The starting design was a 63-residue minibinder containing both strands and helices, and it had no reliably predicted placement on its target, a DUF1273 domain-containing protein from Streptomycetaceae. Nothing here was measured: every structure and every effect on binding was computed.

Target sequence: MTVYAVTGHMDLTDDSVALVRETLRELLTADAGDLVGVSCIAAGSDSVFAEELLAAAGRLIVVLPSQNYRDTKVTPEHAAVFDHLVESATEVIVMPHESANRAAYEAANAELLRRGDRLVAVWDGTPPSGKGGGTADTVGMARAQGLEVEVVWPEGAVRRH

Starting binder sequence: KEKRIKIVFFKGDNRLEVELKYYPEEDKEELYDKVREEFSDFIKDGLITEEEMEAILKIFFKV

Predicted starting complex, target first:
């Protein structure tokens, strides 16, 4: 059994989402063992990973950065996907923060890495912005802990401006 | 077919867990009562507030 943690960009173009989805599908279906994934199910990479994990008959662990996350950070456009993924999860971890700030995101990322055997990072290689809690920060934390990081950035993938 | 979901949450240094077993076709009002009963000891012991429990339940029950 391999536990895959996911991190990645939220701001992918529609064409890039399709490319990332195909790559993640190939990665997950190539694993013949029991699949477990842990995701914060943010819009974009986190949710695409969770959807492909479930399609491959994997088990989903959801990490929510704060108690009020659904009410404050889930947009109307993401709500249906978010709710479906929560309903499909076998474990939901709610971090001890009242609201989703930098500390909450950092704690959620640490929990992802504690649960994961390896990290799948949907990441264009952009260095940390200085704000903390982002994709590059999570990759850095994973590497510092000695966790294997598989970077997923298919040729042609582009972030929105 | 029966679904099982483990809800894990943290309050300070405490890791708190509730496991729910339910059928998707089950009456949502009855399911909500089961969930409240599972959290009742945490509320009684002061480990979470009613407001915190309601916020967590809203994640799982959209009605």

The K6Q/F9Y/F10Y/E52R variant's predicted affinity for the target was about the same as that of the starting design. Three mutations lay in the binder's first strand and one in its second helix. Neither sequence docked convincingly, so no contacts could be compared, and the start remained the working design.

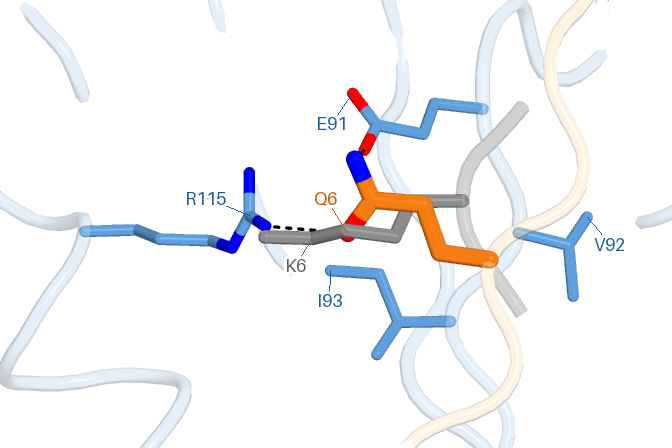
K6Q near target E91, V92, I93 and R115, with the old binder laid onto the new pose (old side chain gray, new orange, target residues blue). Only one of the repeated predictions is pictured each time, with dashes for its possible hydrogen bonds; the description keeps to bonds found in a majority of the models.

For K3R/V8T/I59L, predicted binding moved upward. A defined pose appeared, with the first strand running along a target strand. Binder T8 made backbone hydrogen bonds with target V92 and V94, rested against I93 and hydrogen-bonded to E91, an interaction open to threonine's hydroxyl but not to valine's side chain. Binder R3 lay against target E87 and bonded to its backbone, while L59, in the second helix, met target L64 and V94. Their separate contributions were unresolved, and all three mutations entered the working design.

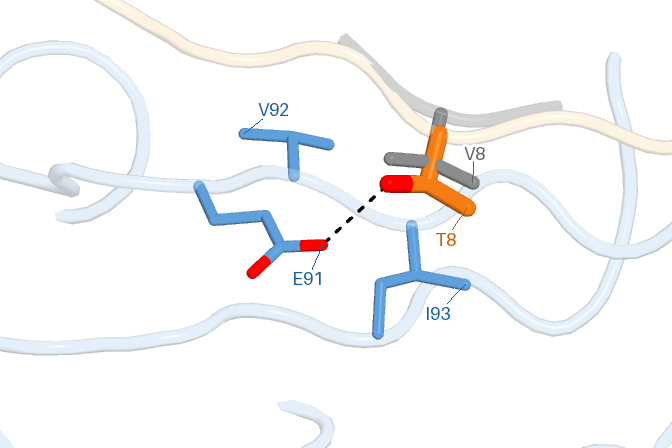
V8T with target E91, V92 and I93.

Set against the working design, R4L was predicted to bind more weakly. Binder R4, in the first strand, had only grazed target A89 and T90, yet with leucine the pose became uncertain. Such faint contacts did not explain the loss, and arginine was retained.

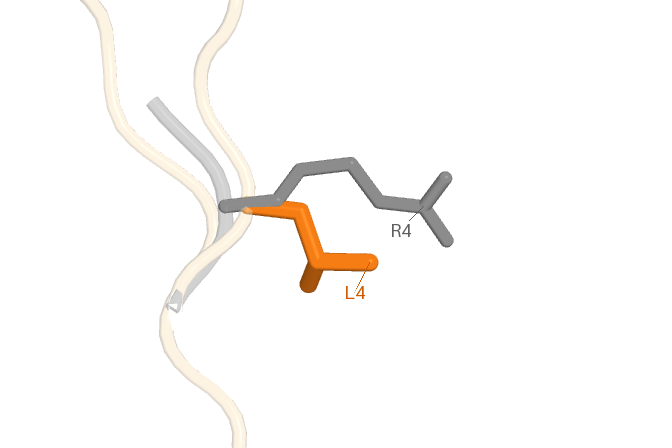
R4L, with no target residue near enough to draw.

The R4M/K6N/I7L/R15L variant's computed affinity decreased sharply, and no dependable pose remained. Binder K6 had paired through its backbone with target T90 and V92 and formed a salt bridge with E91, while R15, in the second strand, had bridged to target E111. Removing both charges may have contributed, although R4, which like I7 made only faint contact, was also replaced. The variant was discarded.

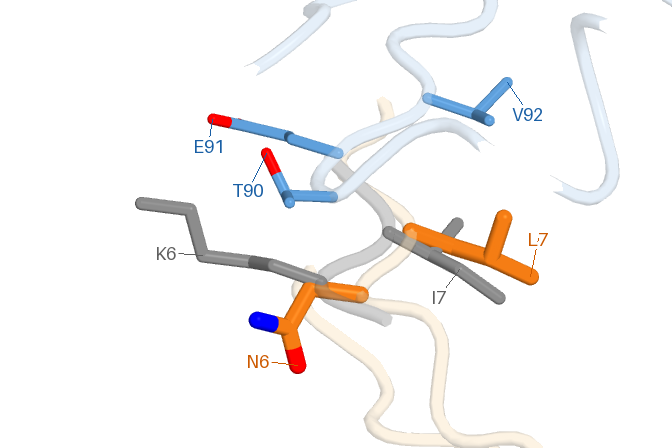
K6N and I7L with target T90, E91 and V92.

With R3V/R4H/A55S, modelled binding went down. Valine at binder position 3 only brushed target E87 and could not supply arginine's hydrogen bond to that backbone, a plausible cause. H4 and the helical S55 kept their predecessors' marginal contacts, with target A89 and T90 and with Q67, respectively. None was kept.

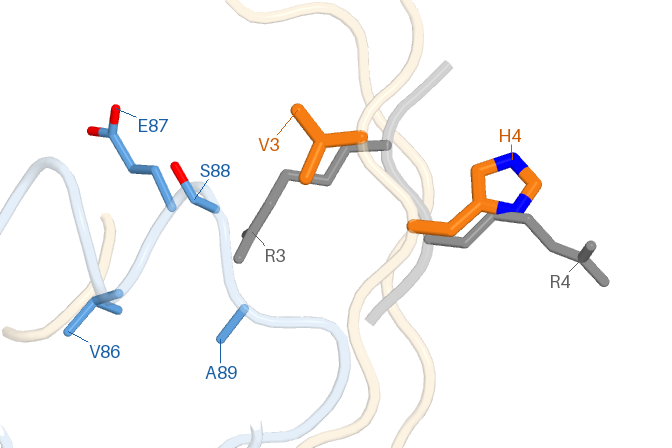
R3V and R4H with target V86, E87, S88 and A89.

Compared with the working design, R3P/I5K/F9Y/L59V was expected to bind less tightly. The pose was no longer well defined. Proline removed the hydrogen-bonding side chain at binder position 3, lysine brought charge near target V86 and V92, and valine shortened the side chain facing target L64 and V94. Any of these might have mattered, as might Y9, and all were dropped.

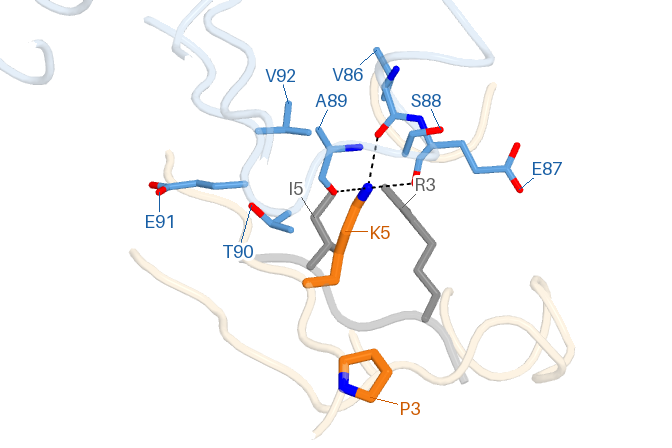
I5K and R3P with target V86, E87, S88, A89, T90, E91 and V92.

The K6M variant's predicted affinity decreased. Methionine preserved the backbone pairing with target T90 and V92 and still lay against E91, but the salt bridge was gone. This single mutation suggested that attraction to target E91 outweighed any repulsion from nearby R115, and lysine stayed.

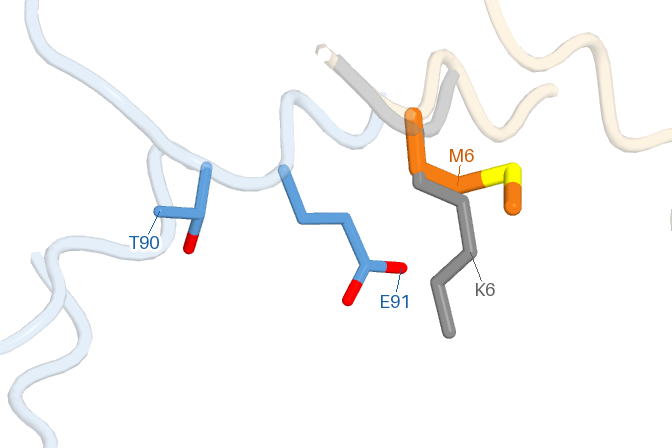
K6M with target T90 and E91.

For I5V, the direction of computed binding was upward. Isoleucine in the first strand had loosely skirted target V86 and A89 through V92, whereas valine settled against E91. The smaller side chain, still β-branched and suited to a strand, perhaps let the chains sit closer. V5 joined the working design.

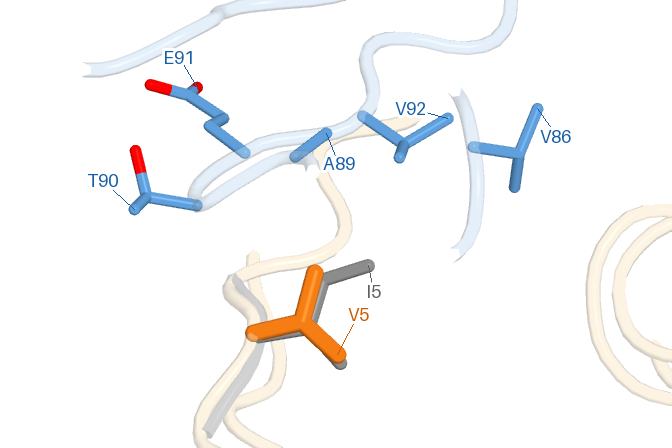
I5V with target V86, A89, T90, E91 and V92.

Relative to that design, R3H was predicted to be the weaker binder. R3 by then hydrogen-bonded to the backbone of target V86, E87 and A89, at the end of a helix. Histidine kept the bonds to E87 and A89 but lost the bond to V86 and the packing against E87. Arginine's reach and multiple donors probably suited these carbonyls better, and it was retained.

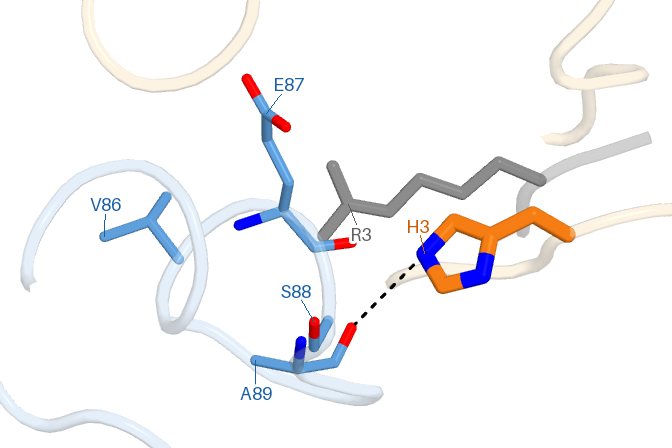
R3H with target V86, E87, S88 and A89.

The I7L/F10M/R15M/F60L variant's modelled affinity decreased. Binder L7 pressed more closely on target V92, and M10 gained a backbone bond with V94 while exchanging contact with P96 for E111. However, M15 lacked the salt bridge to target E111, and L60, in the second helix, kept V92 but lost V86. The losses apparently outweighed the gains, and the set was rejected.

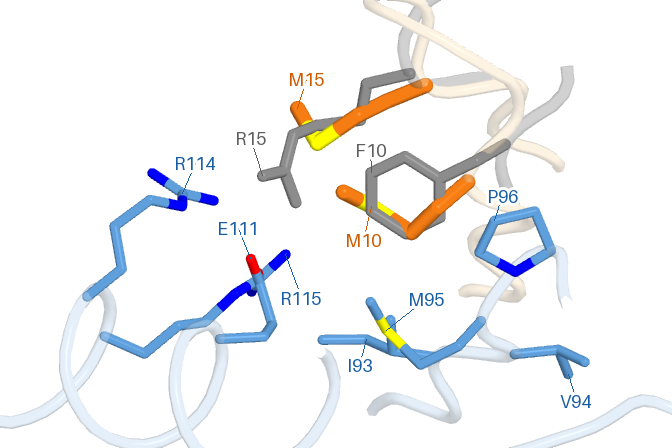
F10M and R15M with target I93, V94, M95, P96, E111, R114 and R115.

With K6Y/I7V/T8K/L59M, predicted binding fell steeply. The binder could no longer be placed with confidence. Both side chains that had made polar contacts with target E91, K6 and T8, were replaced, which may have undermined the strand pairing, though V7 and M59 could not be excluded. The working design was unchanged.

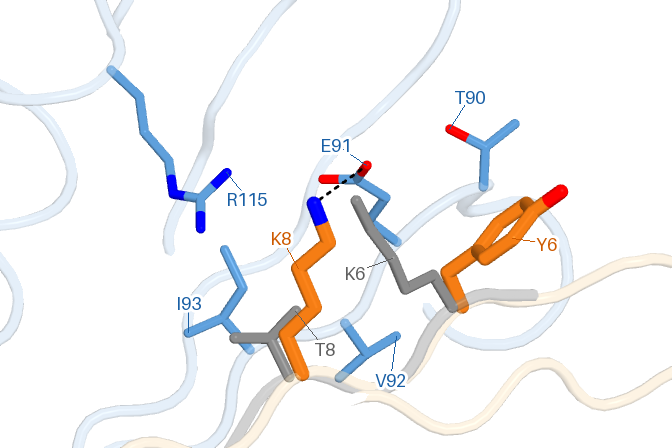
T8K and K6Y with target T90, E91, V92, I93 and R115.

Against the working design, L59I was predicted to bind about equally well. Both isomers nestled against target L64 and V94, suggesting that this hydrophobic patch accepted either branching pattern. Leucine remained.

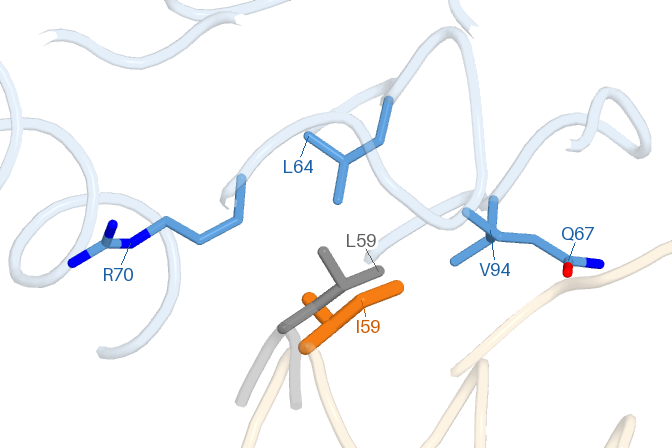
L59I with target L64, Q67, R70 and V94.

The R4E/I7V/G12N/V18L variant's computed affinity decreased. Binder positions 4 and 7 stayed marginal, and 12 (loop) and 18 (second strand) made no lasting contact. Elsewhere, binder F9, F10 and E52 gained packing with target V94, E111 and Q67, respectively, while R15 lost its bridge to E111 and L59 lost V94. The effect may thus have been indirect, and nothing was carried forward.

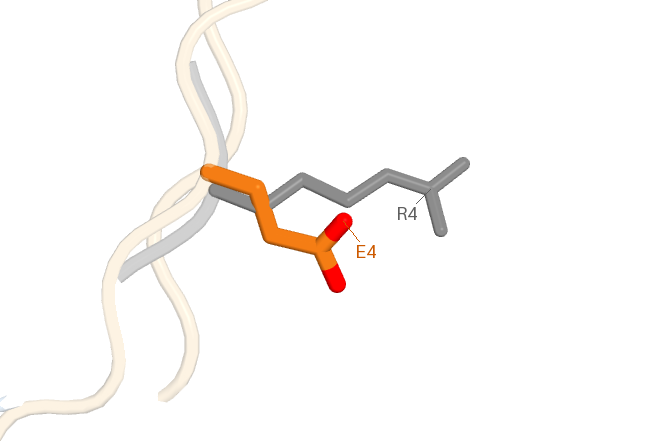
R4E, with no target residue near enough to draw.

For R3W/K6L/F9K/F60L, expected binding dropped by a large margin. No credible pose survived. The variant gave up the arginine that bonded to the target's helix end and the lysine that paired with E91, each costly when replaced alone. It also put charge near target V94 and shrank the side chain covering V86 and V92. It was discarded.

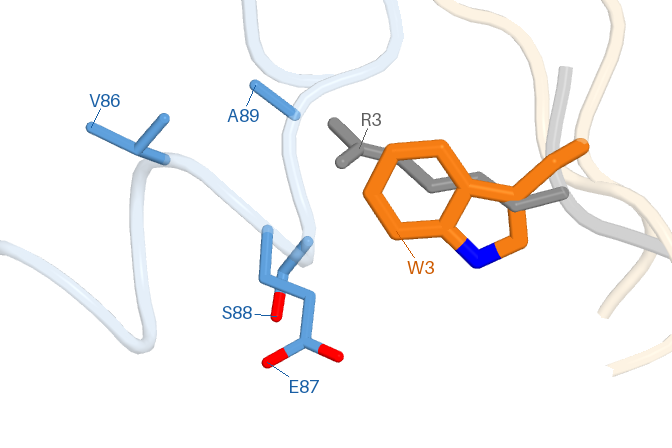
R3W with target V86, E87, S88 and A89.

Compared with the working design, R15E/F42Y/E51S/F60I was predicted to bind more tightly. Binder R15 had bridged to target E111 but sat beside the like charges of R114 and R115. Glutamate formed salt bridges with both arginines instead, a likely but unisolated source of the gain. I60 kept target V92 without V86, and the helical Y42 and S51 made no persistent contact. Binder A55 and L59 also gained packing with target Q67 and R70, respectively. All four mutations were adopted.

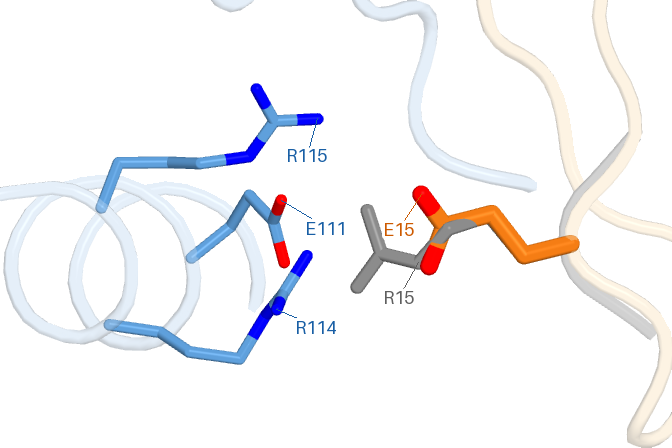
R15E with target E111, R114 and R115.

The F9L/K11H/E25S/M53L variant's predicted affinity increased. Leucine at binder position 9 sat firmly against target V94, which phenylalanine had only skimmed, perhaps because it fitted better beside the paired strands. H11 (first strand), S25 (loop) and L53 (second helix) had no stable contacts, and binder A55 and K62 lost their packing with target Q67 and R70. Credit could not be assigned to one mutation, and all were kept.

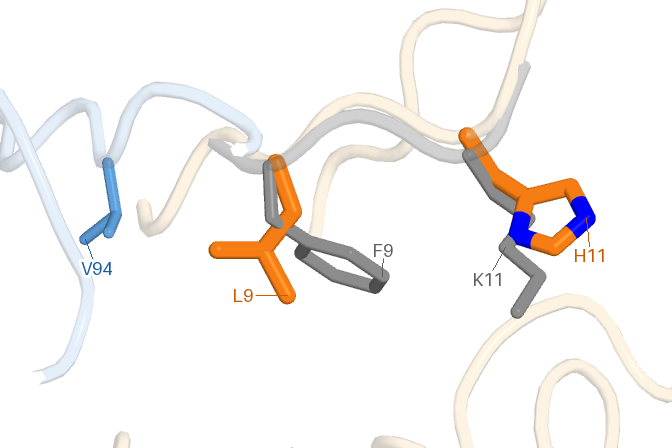
F9L and K11H with target V94.

For L20I, modelled binding moved upward. Neither residue at this second-strand position engaged the target steadily, and binder L59 lost contact with target V94, so the contacts did not account for the gain. Isoleucine's preference for strands may have helped the binder's own fold. The mutation was kept.

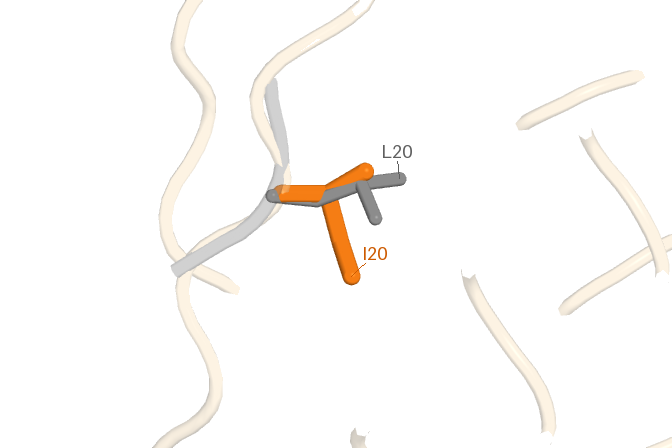
L20I, with no target residue near enough to draw.

This last variant was the best overall, with a confidently modelled interface and far stronger predicted binding than the start.

Final binder sequence: KERRVKITLFHGDNELEVEIKYYPSEDKEELYDKVREEFSDYIKDGLITESELEAILKLIFKV

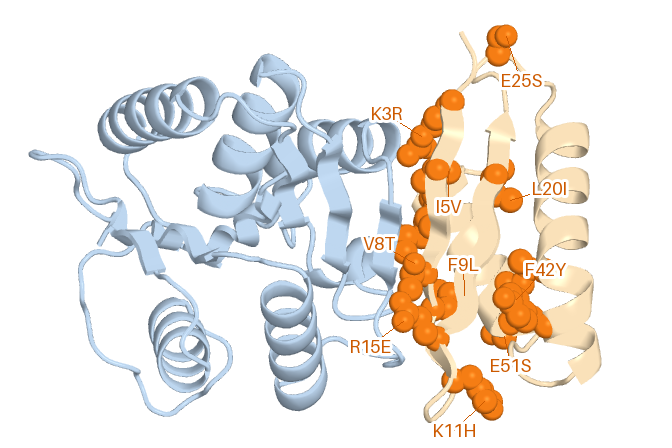
The final complex, with the target pale blue, the binder pale orange and side chains differing from the start as orange spheres.

Overall, the predictions favored a binder strand paired with target T90 to V94, flanked by matched polar side chains: R3 for the backbone of target V86, E87 and A89, K6 and T8 for target E91, and E15 for target R114 and R115. Hydrophobic residues covered the surrounding surface, with binder L9 and I56 on target V94, F10 on I93, M95 and P96, L59 on L64 and F82, and I60 on V92. At the rim, binder E52, K58 and K62 met target Q67, D71 and D83, respectively, although K62 also lay near the like charge of R70. Valine was preferred to isoleucine at binder positions 5, and the reverse of leucine's usual interchangeability with isoleucine applied at 20, where isoleucine did better despite making no steady contact. The predictions argued against shortening R3, removing the charge of K6 or replacing R4, despite its slight contact with the target.